# Side-chain recognition between a minibinder and an HPt domain protein

The target is an HPt domain-containing protein from Salipiger.

Target sequence: MKLLQGRFIDGLPEMLRPVKETLGRENVELAEIHDLHRILHEAAGNAGMLGFTDLHRLLKDALRMLETAEAENRTLTDPERNALIVALAGIMRAREAAL

Starting minibinder sequence: SDELEEELLELLKEAFEELGMDVKLPKSLREAIRAVRGADEESLMKAIIELASVVKNLIRKAIKKNPELEERKKEIVEAMAEVVFTVIEKARSS

Co-folded model of the target and the binder:
């Protein structure tokens, strides 16, 4: 399904733009953590279904970080937020490798 | 190996310099890189968080010393995040 793969890969930066913008703020609210999880979960599902294995793995790793904060009913710590920014850079690198 | 760690430290040092930050790399940075290299599945996320925290603290100190960097903070954080991801990949590929 080359058309769906191309559309997903081309659209991924815009799909993740709200994630990047939210992580750039120091005051991330718990409701925003749920929004980030929803977006990353959708992206991870699409990556897995379309066969982007490395991208799928990296998206799932980022989800685990968010799920830790959600399980503790809290927002991200500054170290966790910084690590997610690093994870997002890795996701975009994997997206570039898939082009 | 000690050669890999030195390569990764030099990669970080050059990235800081290219972005206009003249930082002295602390021992905690080498220790954080070693923690990423040696992490198992359960400890890897914590090691990555620590490495990212050390680098972010260096960025914060550099901006405090040179407040003109504040207007480029988003560019600096994004560029350094890419370098940190590269360091993690290289540390884990051995």
């Amino acid at each position: 399904m080359k058309l769906l793969q191309g559309r997903f890969i081309d659209g991924l930066p815009e799909m993740l733009r709200p994630v990047k913008e939210t992580l750039g703020r120091e005051n991330v609210e718990l409701a925003e953590i749920h929004d980030l999880h929803r977006i990353l979960h959708e992206a991870a599902g699409n990556a897995g279904m379309l066969g982007f294995t490395d991208l799928h793995r990296l998206l799932k790793d980022a989800l685990r970080m968010l799920e830790t904060a959600e399980a503790e009913n809290r927002t991200l710590t500054d170290p966790e937020r910084n690590a997610l920014i690093v994870a997002l850079a890795g996701i975009m690198r994997a997206r570039e490798a898939a082009l | 190996s000690d050669e890999l760690e030195e390569e990764l430290l030099e990669l970080l040092k050059e990235a800081f310099e290219e972005l206009g930050m003249d930082v002295k790399l602390p021992k905690s940075l080498r220790e954080a890189i070693r923690a990423v290299r040696g992490a198992d599945e359960e400890s890897l996320m914590k090691a990555i968080i620590e490495l990212a925290s050390v680098v972010k603290n260096l960025i914060r100190k550099a901006i405090k010393k040179n407040p003109e960097l504040e207007e480029r903070k988003k560019e600096i954080v994004e560029a350094m995040a890419e370098v940190v991801f590269t360091v993690i990949e290289k540390a884990r590929s051995s």

All structures and all gains or losses in binding described here are computed predictions, and none has been checked by experiment.

## 1. A81K

A81K, in binder helix 4, is predicted to be strongly deleterious, so the starting design remains the reference, the best design so far and the basis for the next. Binder Ala81 rests against target Ile85 and Val86, whereas the lysine design has no reliable placement on the target. A long, charged side chain probably cannot fit where a methyl group meets two hydrophobic residues.

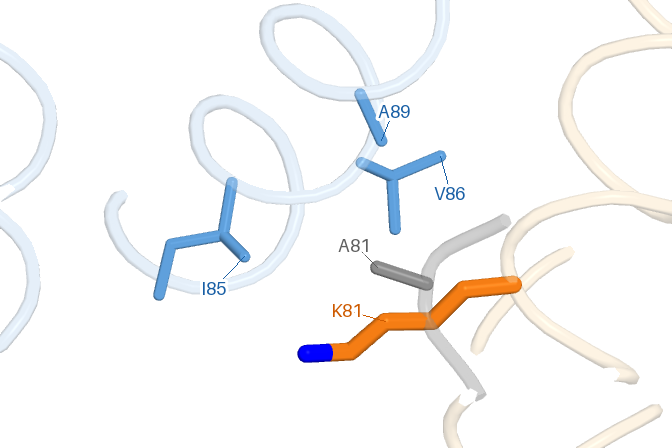
A81K beside target Ile85, Val86 and Ala89, with the old side chain in gray, the new one in orange and target residues in blue. Only one of the repeated predictions is pictured each time, with dashes for its possible hydrogen bonds; the discussion ignores those that don't recur across predictions.

## 2. F85L

With F85L, one turn further along helix 4, the design is a far poorer predicted binder and is set aside. Binder Phe85 lies against target Leu58, Gly90 and Arg93; with leucine, the binding mode becomes uncertain. Glycine leaves an open patch on a helix surface, which a broad, flat ring may cover better than a smaller, branched group.

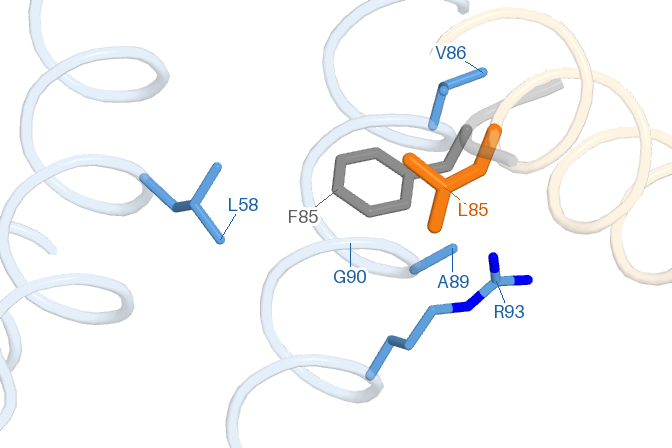
F85L with target Leu58, Gly90 and Arg93.

## 3. A81L

A81L makes the design much less likely to bind, by the model, and is not kept. No well-defined complex replaces the fit of binder Ala81 against target Ile85 and Val86. Since hydrophobic leucine fares badly just as charged lysine does, the likely constraint is size.

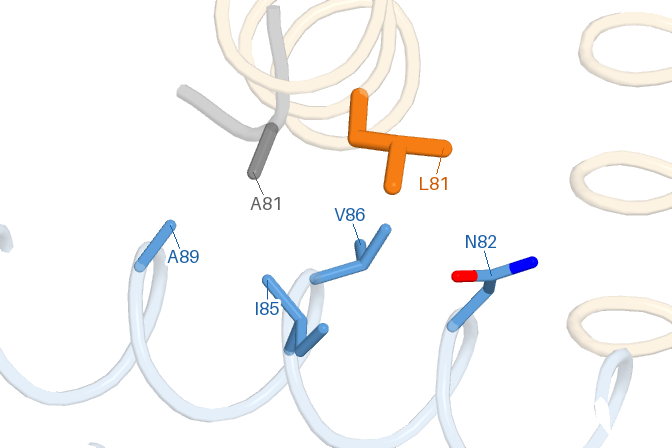
A81L among target Asn82, Ile85, Val86 and Ala89.

## 4. I49Q

I49Q, in binder helix 3, is predicted to be beneficial, and this design becomes the reference. Glutamine keeps the contacts of isoleucine with target Pro79 and Ala83 and also reaches Glu80. The hydrogen bond to target Asn82 passes from binder Lys56 to Ser53, while binder Glu82 loses a backbone hydrogen bond to target Arg93. A flexible amide may suit this partly polar patch, although the gain could also come from the rearrangement around Asn82.

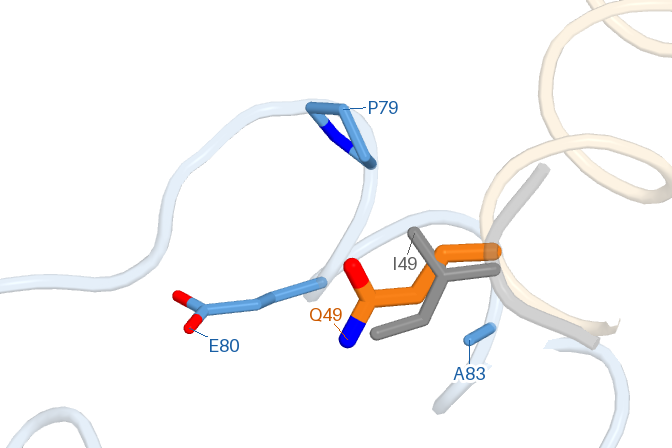
I49Q with target Pro79, Glu80 and Ala83.

## 5. F85H

Added to the new reference, F85H is predicted to be deleterious and is dropped. Binder Phe85 here touches target Leu58 and Gly90, but histidine retains only Gly90. Its smaller, more polar ring appears able to cover the glycine without supplying the hydrophobic contact to the leucine.

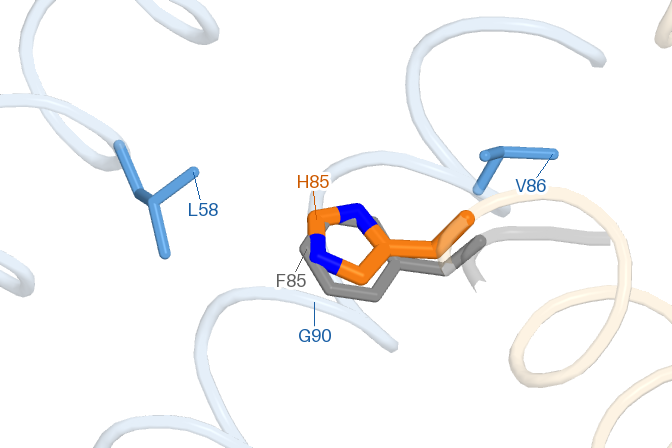
F85H with target Leu58, Val86 and Gly90.

## 6. V77T

V77T, in helix 4, gives a much poorer predicted binder, and the reference stands. Binder Val77 only grazes target Ile85, yet exchanging one methyl for a hydroxyl leaves the complex without a dependable arrangement. So slight a contact does not explain the loss; an effect on the binder's own helix or core is possible.

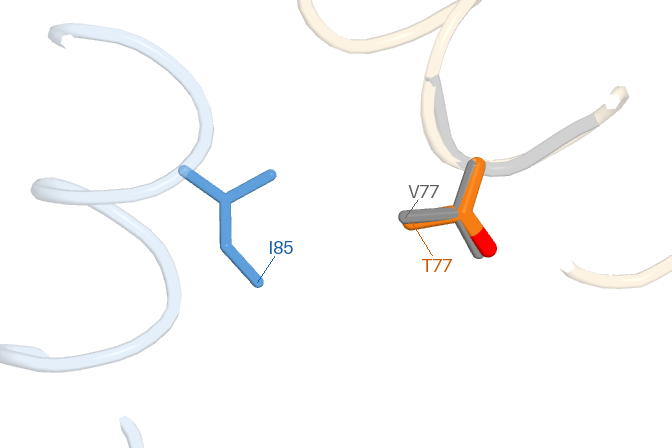
V77T near target Ile85, with the variant superimposed on the reference pose.

## 7. E82R and V84Y

Together, the helix 4 mutations E82R and V84Y are predicted to be strongly deleterious, and neither is retained. In the reference, binder Val84 sits against target Val86, and binder Glu82 lightly brushes target Ala89 and Arg93. The double mutant cannot be placed with confidence. Tyrosine may crowd Val86, and arginine may repel Arg93, but the two effects cannot be separated.

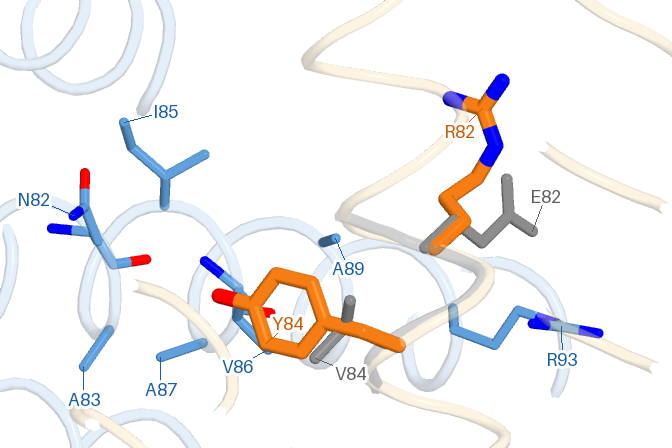
E82R and V84Y overlaid on the reference pose, with target residues including Val86, Ala89 and Arg93.

## 8. F85Y and T86E

The pair F85Y and T86E is predicted to be neutral, leaving the reference unchanged. Binder Tyr85 preserves the ring's contacts with target Leu58 and Gly90 and adds Arg93. Next to it, the hydrogen bond from binder Thr86 to Arg93 gives way to a marginal glutamate contact. A six-membered aromatic ring seems to preserve the fit, though a gain at one position could mask a loss at the other.

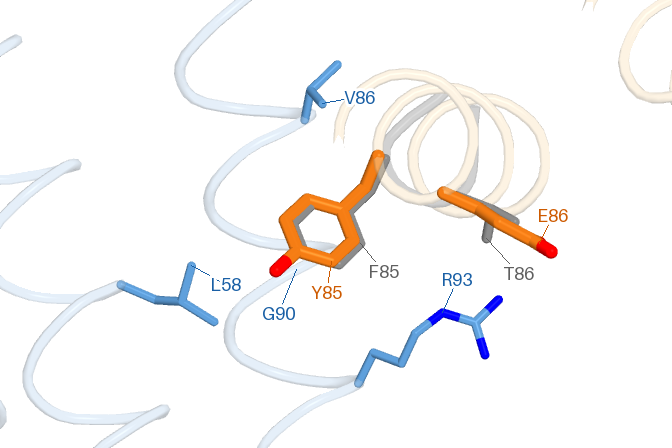
F85Y and T86E with target Leu58, Val86, Gly90 and Arg93.

## 9. E78D

With E78D in helix 4, the design is about as likely to bind as the reference, by the model, and is not adopted. Binder Glu78 both lies along target Lys20 and forms a salt bridge with it. The shorter aspartate keeps only the salt bridge, while binder Glu82 regains its backbone hydrogen bond to target Arg93. Charge appears to matter more here than length.

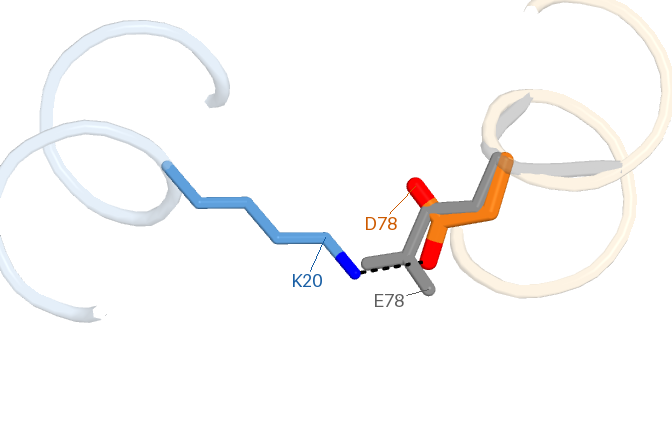
E78D opposite target Lys20.

## 10. F85M

F85M yields a far poorer predicted binder, so phenylalanine stays. Methionine touches target Val86, Gly90 and Arg93 but loses Leu58, and the return of the backbone hydrogen bond between binder Glu82 and Arg93 does not compensate. A flexible hydrophobic chain seems a poor substitute for a rigid ring spanning Leu58 and Gly90.

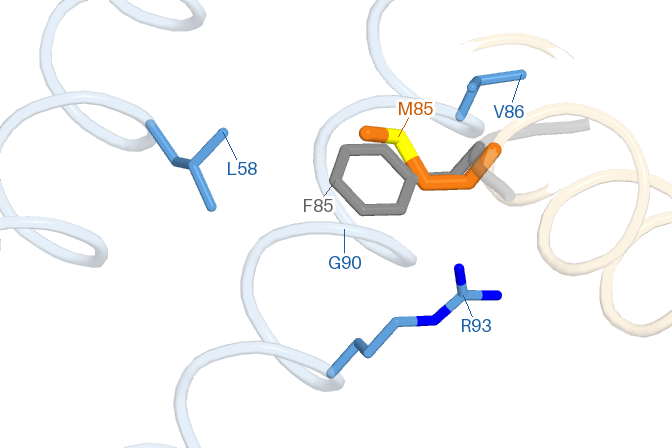
F85M with target Leu58, Val86, Gly90 and Arg93.

## 11. M45K and V84T

Combining M45K in helix 3 with V84T in helix 4 is predicted to be highly deleterious, and both are discarded. Binder Met45 meets target Met65, and binder Val84 meets target Val86, whereas the mutant has no convincing docked arrangement. Each mutation brings polarity into a hydrophobic contact, and the cost of shedding water at either could account for the result.

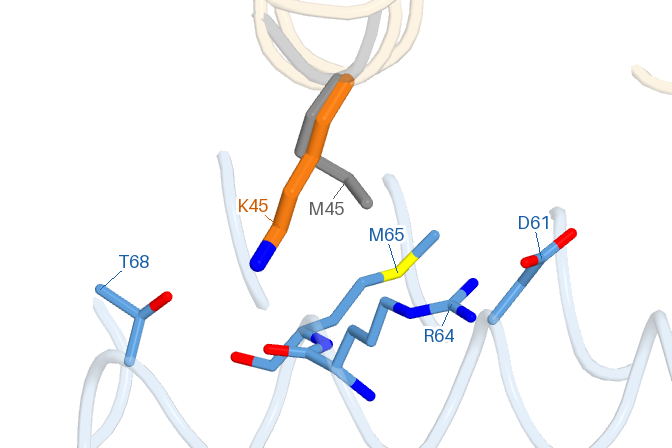
M45K superimposed on the reference pose, near target Asp61, Arg64, Met65 and Thr68.

## 12. S53Y

S53Y, in helix 3, makes binding less likely in the model and is not carried forward. Binder Ser53 hydrogen bonds to target Asn82; tyrosine gives up that bond and leans against target Pro79. Binder Glu82 again recovers its backbone bond to target Arg93. The result suggests that a short hydroxyl side chain within reach of Asn82 is worth more than the added ring contact.

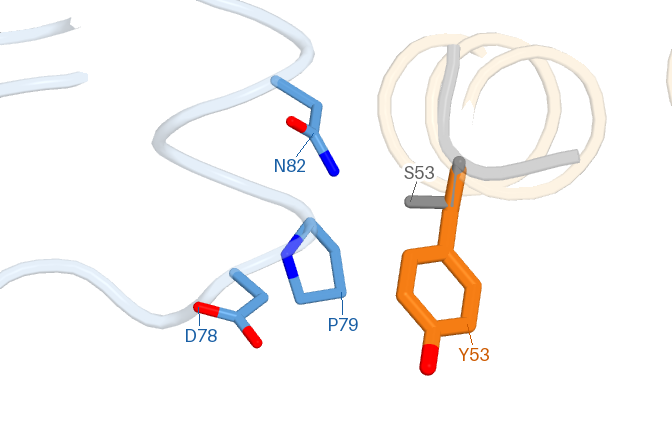
S53Y with target Asp78, Pro79 and Asn82.

## 13. A81L and V84Q

The design carrying A81L and V84Q is a much poorer predicted binder, and the reference holds. Binder Ala81 and Val84 normally flank target Val86, with Ala81 also touching target Ile85, but the mutant's position on the target is unresolved. A81L alone is strongly deleterious in design 3, so this result says little about glutamine at position 84.

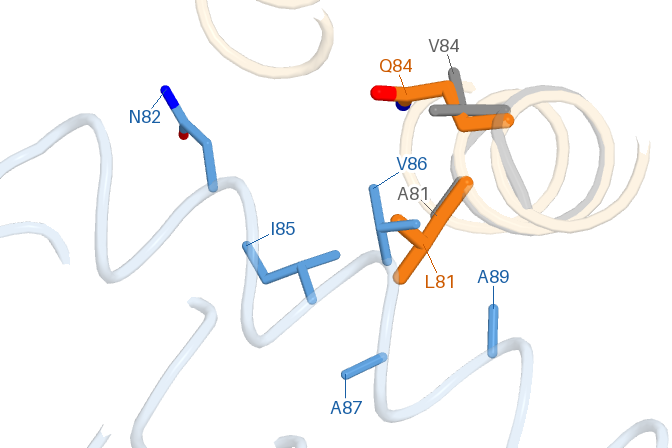
A81L and V84Q overlaid on the reference pose, with target residues including Ile85 and Val86.

## 14. F85I

F85I is predicted to be strongly deleterious and is rejected. The ring's contacts with target Leu58 and Gly90 give way to an ill-defined complex. Isoleucine thus joins leucine and methionine, supporting the inference that binder position 85 needs aromatic shape as well as hydrophobicity.

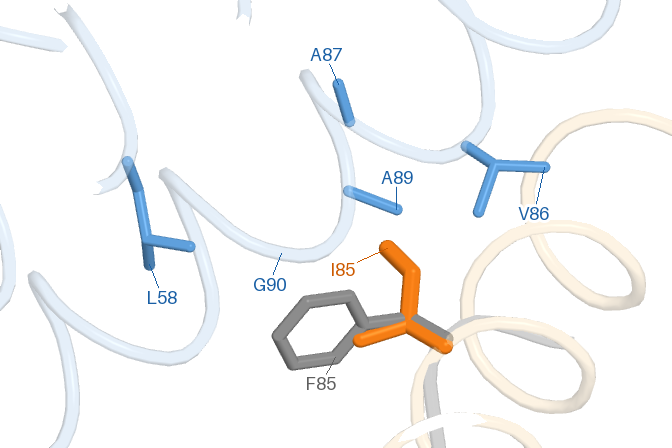
F85I placed on the reference pose, near target Leu58, Val86 and Gly90.

## 15. Q49F

By the model, Q49F leaves the design far less likely to bind, so glutamine is retained. Phenylalanine still touches target Glu80 and Ala83 but exchanges Pro79 for Met65. Binder Ser53 loses its hydrogen bond to target Asn82, while binder Glu82 regains its backbone bond to target Arg93. The bulky ring may shift helix 3, and it offers no polar partner to Glu80. As in design 12, losing the Asn82 bond accompanies a poorer prediction.

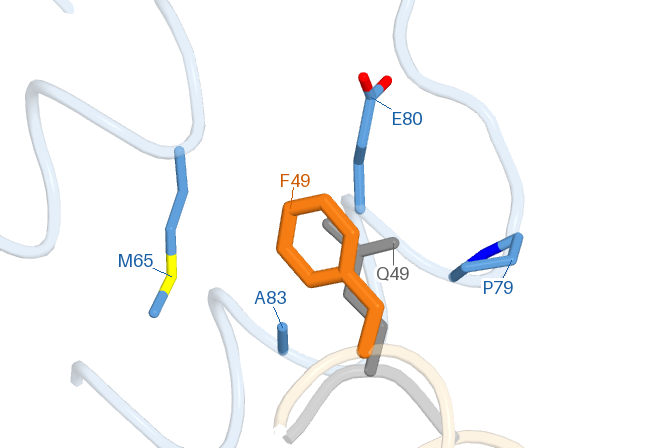
Q49F with target Met65, Pro79, Glu80 and Ala83.

## 16. I48V and T86E

I48V in helix 3 and T86E in helix 4 are together predicted to be neutral, and the reference is unchanged. Either residue at binder position 48 makes only glancing contact with target Ala83. Binder Glu86 replaces the threonine's hydrogen bond to target Arg93 with a salt bridge. The charge pair brings no evident advantage, perhaps because water competes for both partners.

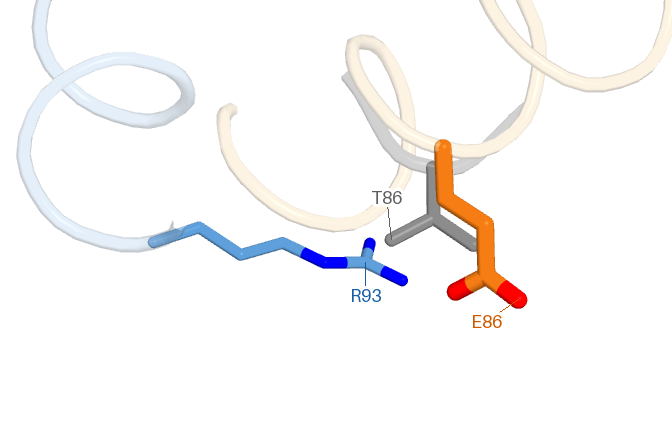
T86E beside target Arg93.

## 17. E78R and E82D

E78R with E82D produces a far poorer predicted binder, and neither mutation is kept. Binder Arg78 loses the glutamate's salt bridge to target Lys20 and finds no lasting partner. Binder Asp82, in contrast, turns a faint contact with target Arg93 into a salt bridge and a backbone hydrogen bond. Charge reversal opposite Lys20 is the more plausible cause, although it is not tested alone.

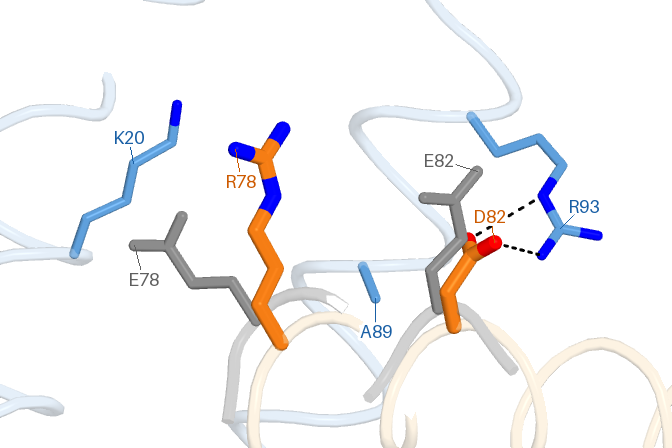
E78R and E82D with target Lys20, Ala89 and Arg93.

## 18. S53T and K56F

The helix 3 pair S53T and K56F is predicted to be beneficial, and this design becomes the reference. Binder Thr53 keeps the hydrogen bond that serine makes to target Asn82. Binder Lys56 touches Asn82 but holds a positive charge near target Arg81; phenylalanine removes that charge, maintains the Asn82 contact and reaches target Ile85. Less repulsion and more hydrophobic contact could explain the gain, but neither mutation can be credited separately.

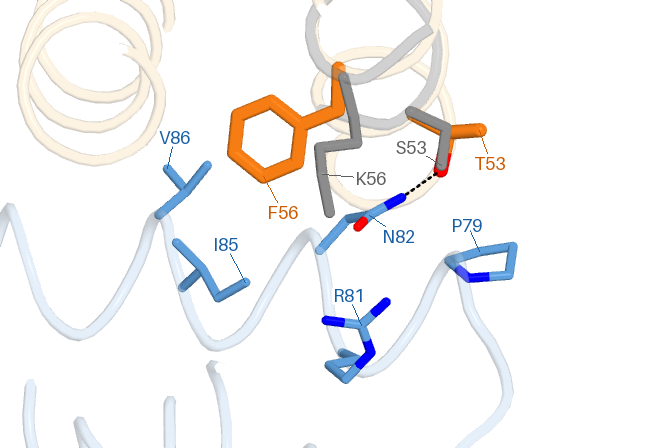
S53T and K56F with target residues including Arg81, Asn82 and Ile85.

## What the target asks of a binder

The best design overall carries I49Q, S53T and K56F. It is a far better predicted binder than the starting design, and its interface is modelled with confidence.

Final sequence: SDELEEELLELLKEAFEELGMDVKLPKSLREAIRAVRGADEESLMKAIQELATVVFNLIRKAIKKNPELEERKKEIVEAMAEVVFTVIEKARSS

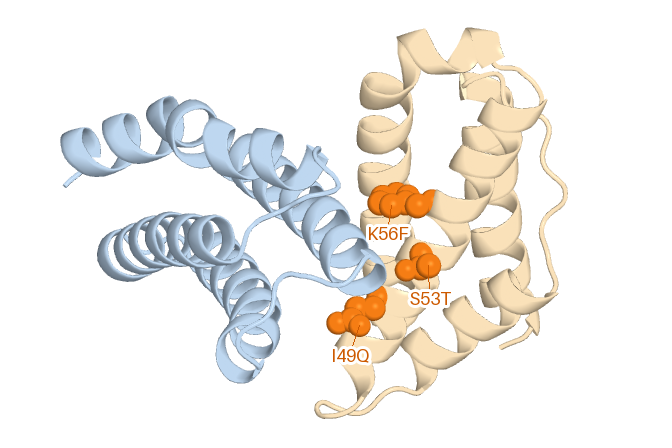
The final complex, with the target in pale blue, the binder in pale orange and side chains that differ from the start as orange spheres.

On binder helix 4, the predictions favor a closely fitted hydrophobic center: small Ala81 against target Ile85 and Val86, binder Val84 against that same valine, and a six-membered aromatic ring at binder position 85 over target Leu58 and Gly90. Polar contacts flank this center. An acidic residue at binder position 78 pairs with target Lys20, while binder Glu82, Thr86 and Glu89 engage target Arg93, although extra bonds to that arginine do not reliably improve a design.

On helix 3, they favor glutamine at position 49 beside target Pro79 and Glu80, and a small hydroxyl side chain at 53 for target Asn82. Binder Phe56, in combination with Thr53, suits the surface formed by target Asn82 and Ile85, and binder Met45 maintains the contact with target Met65.

The predictions argue against bulk at binder position 81, aliphatic residues or histidine at 85, large aromatic rings at 49 or 53, and threonine at 77. Positive charge at 45, 78 or 82 and polar or bulky replacements for Val84 also appear unfavorable, though that evidence comes only from paired mutations.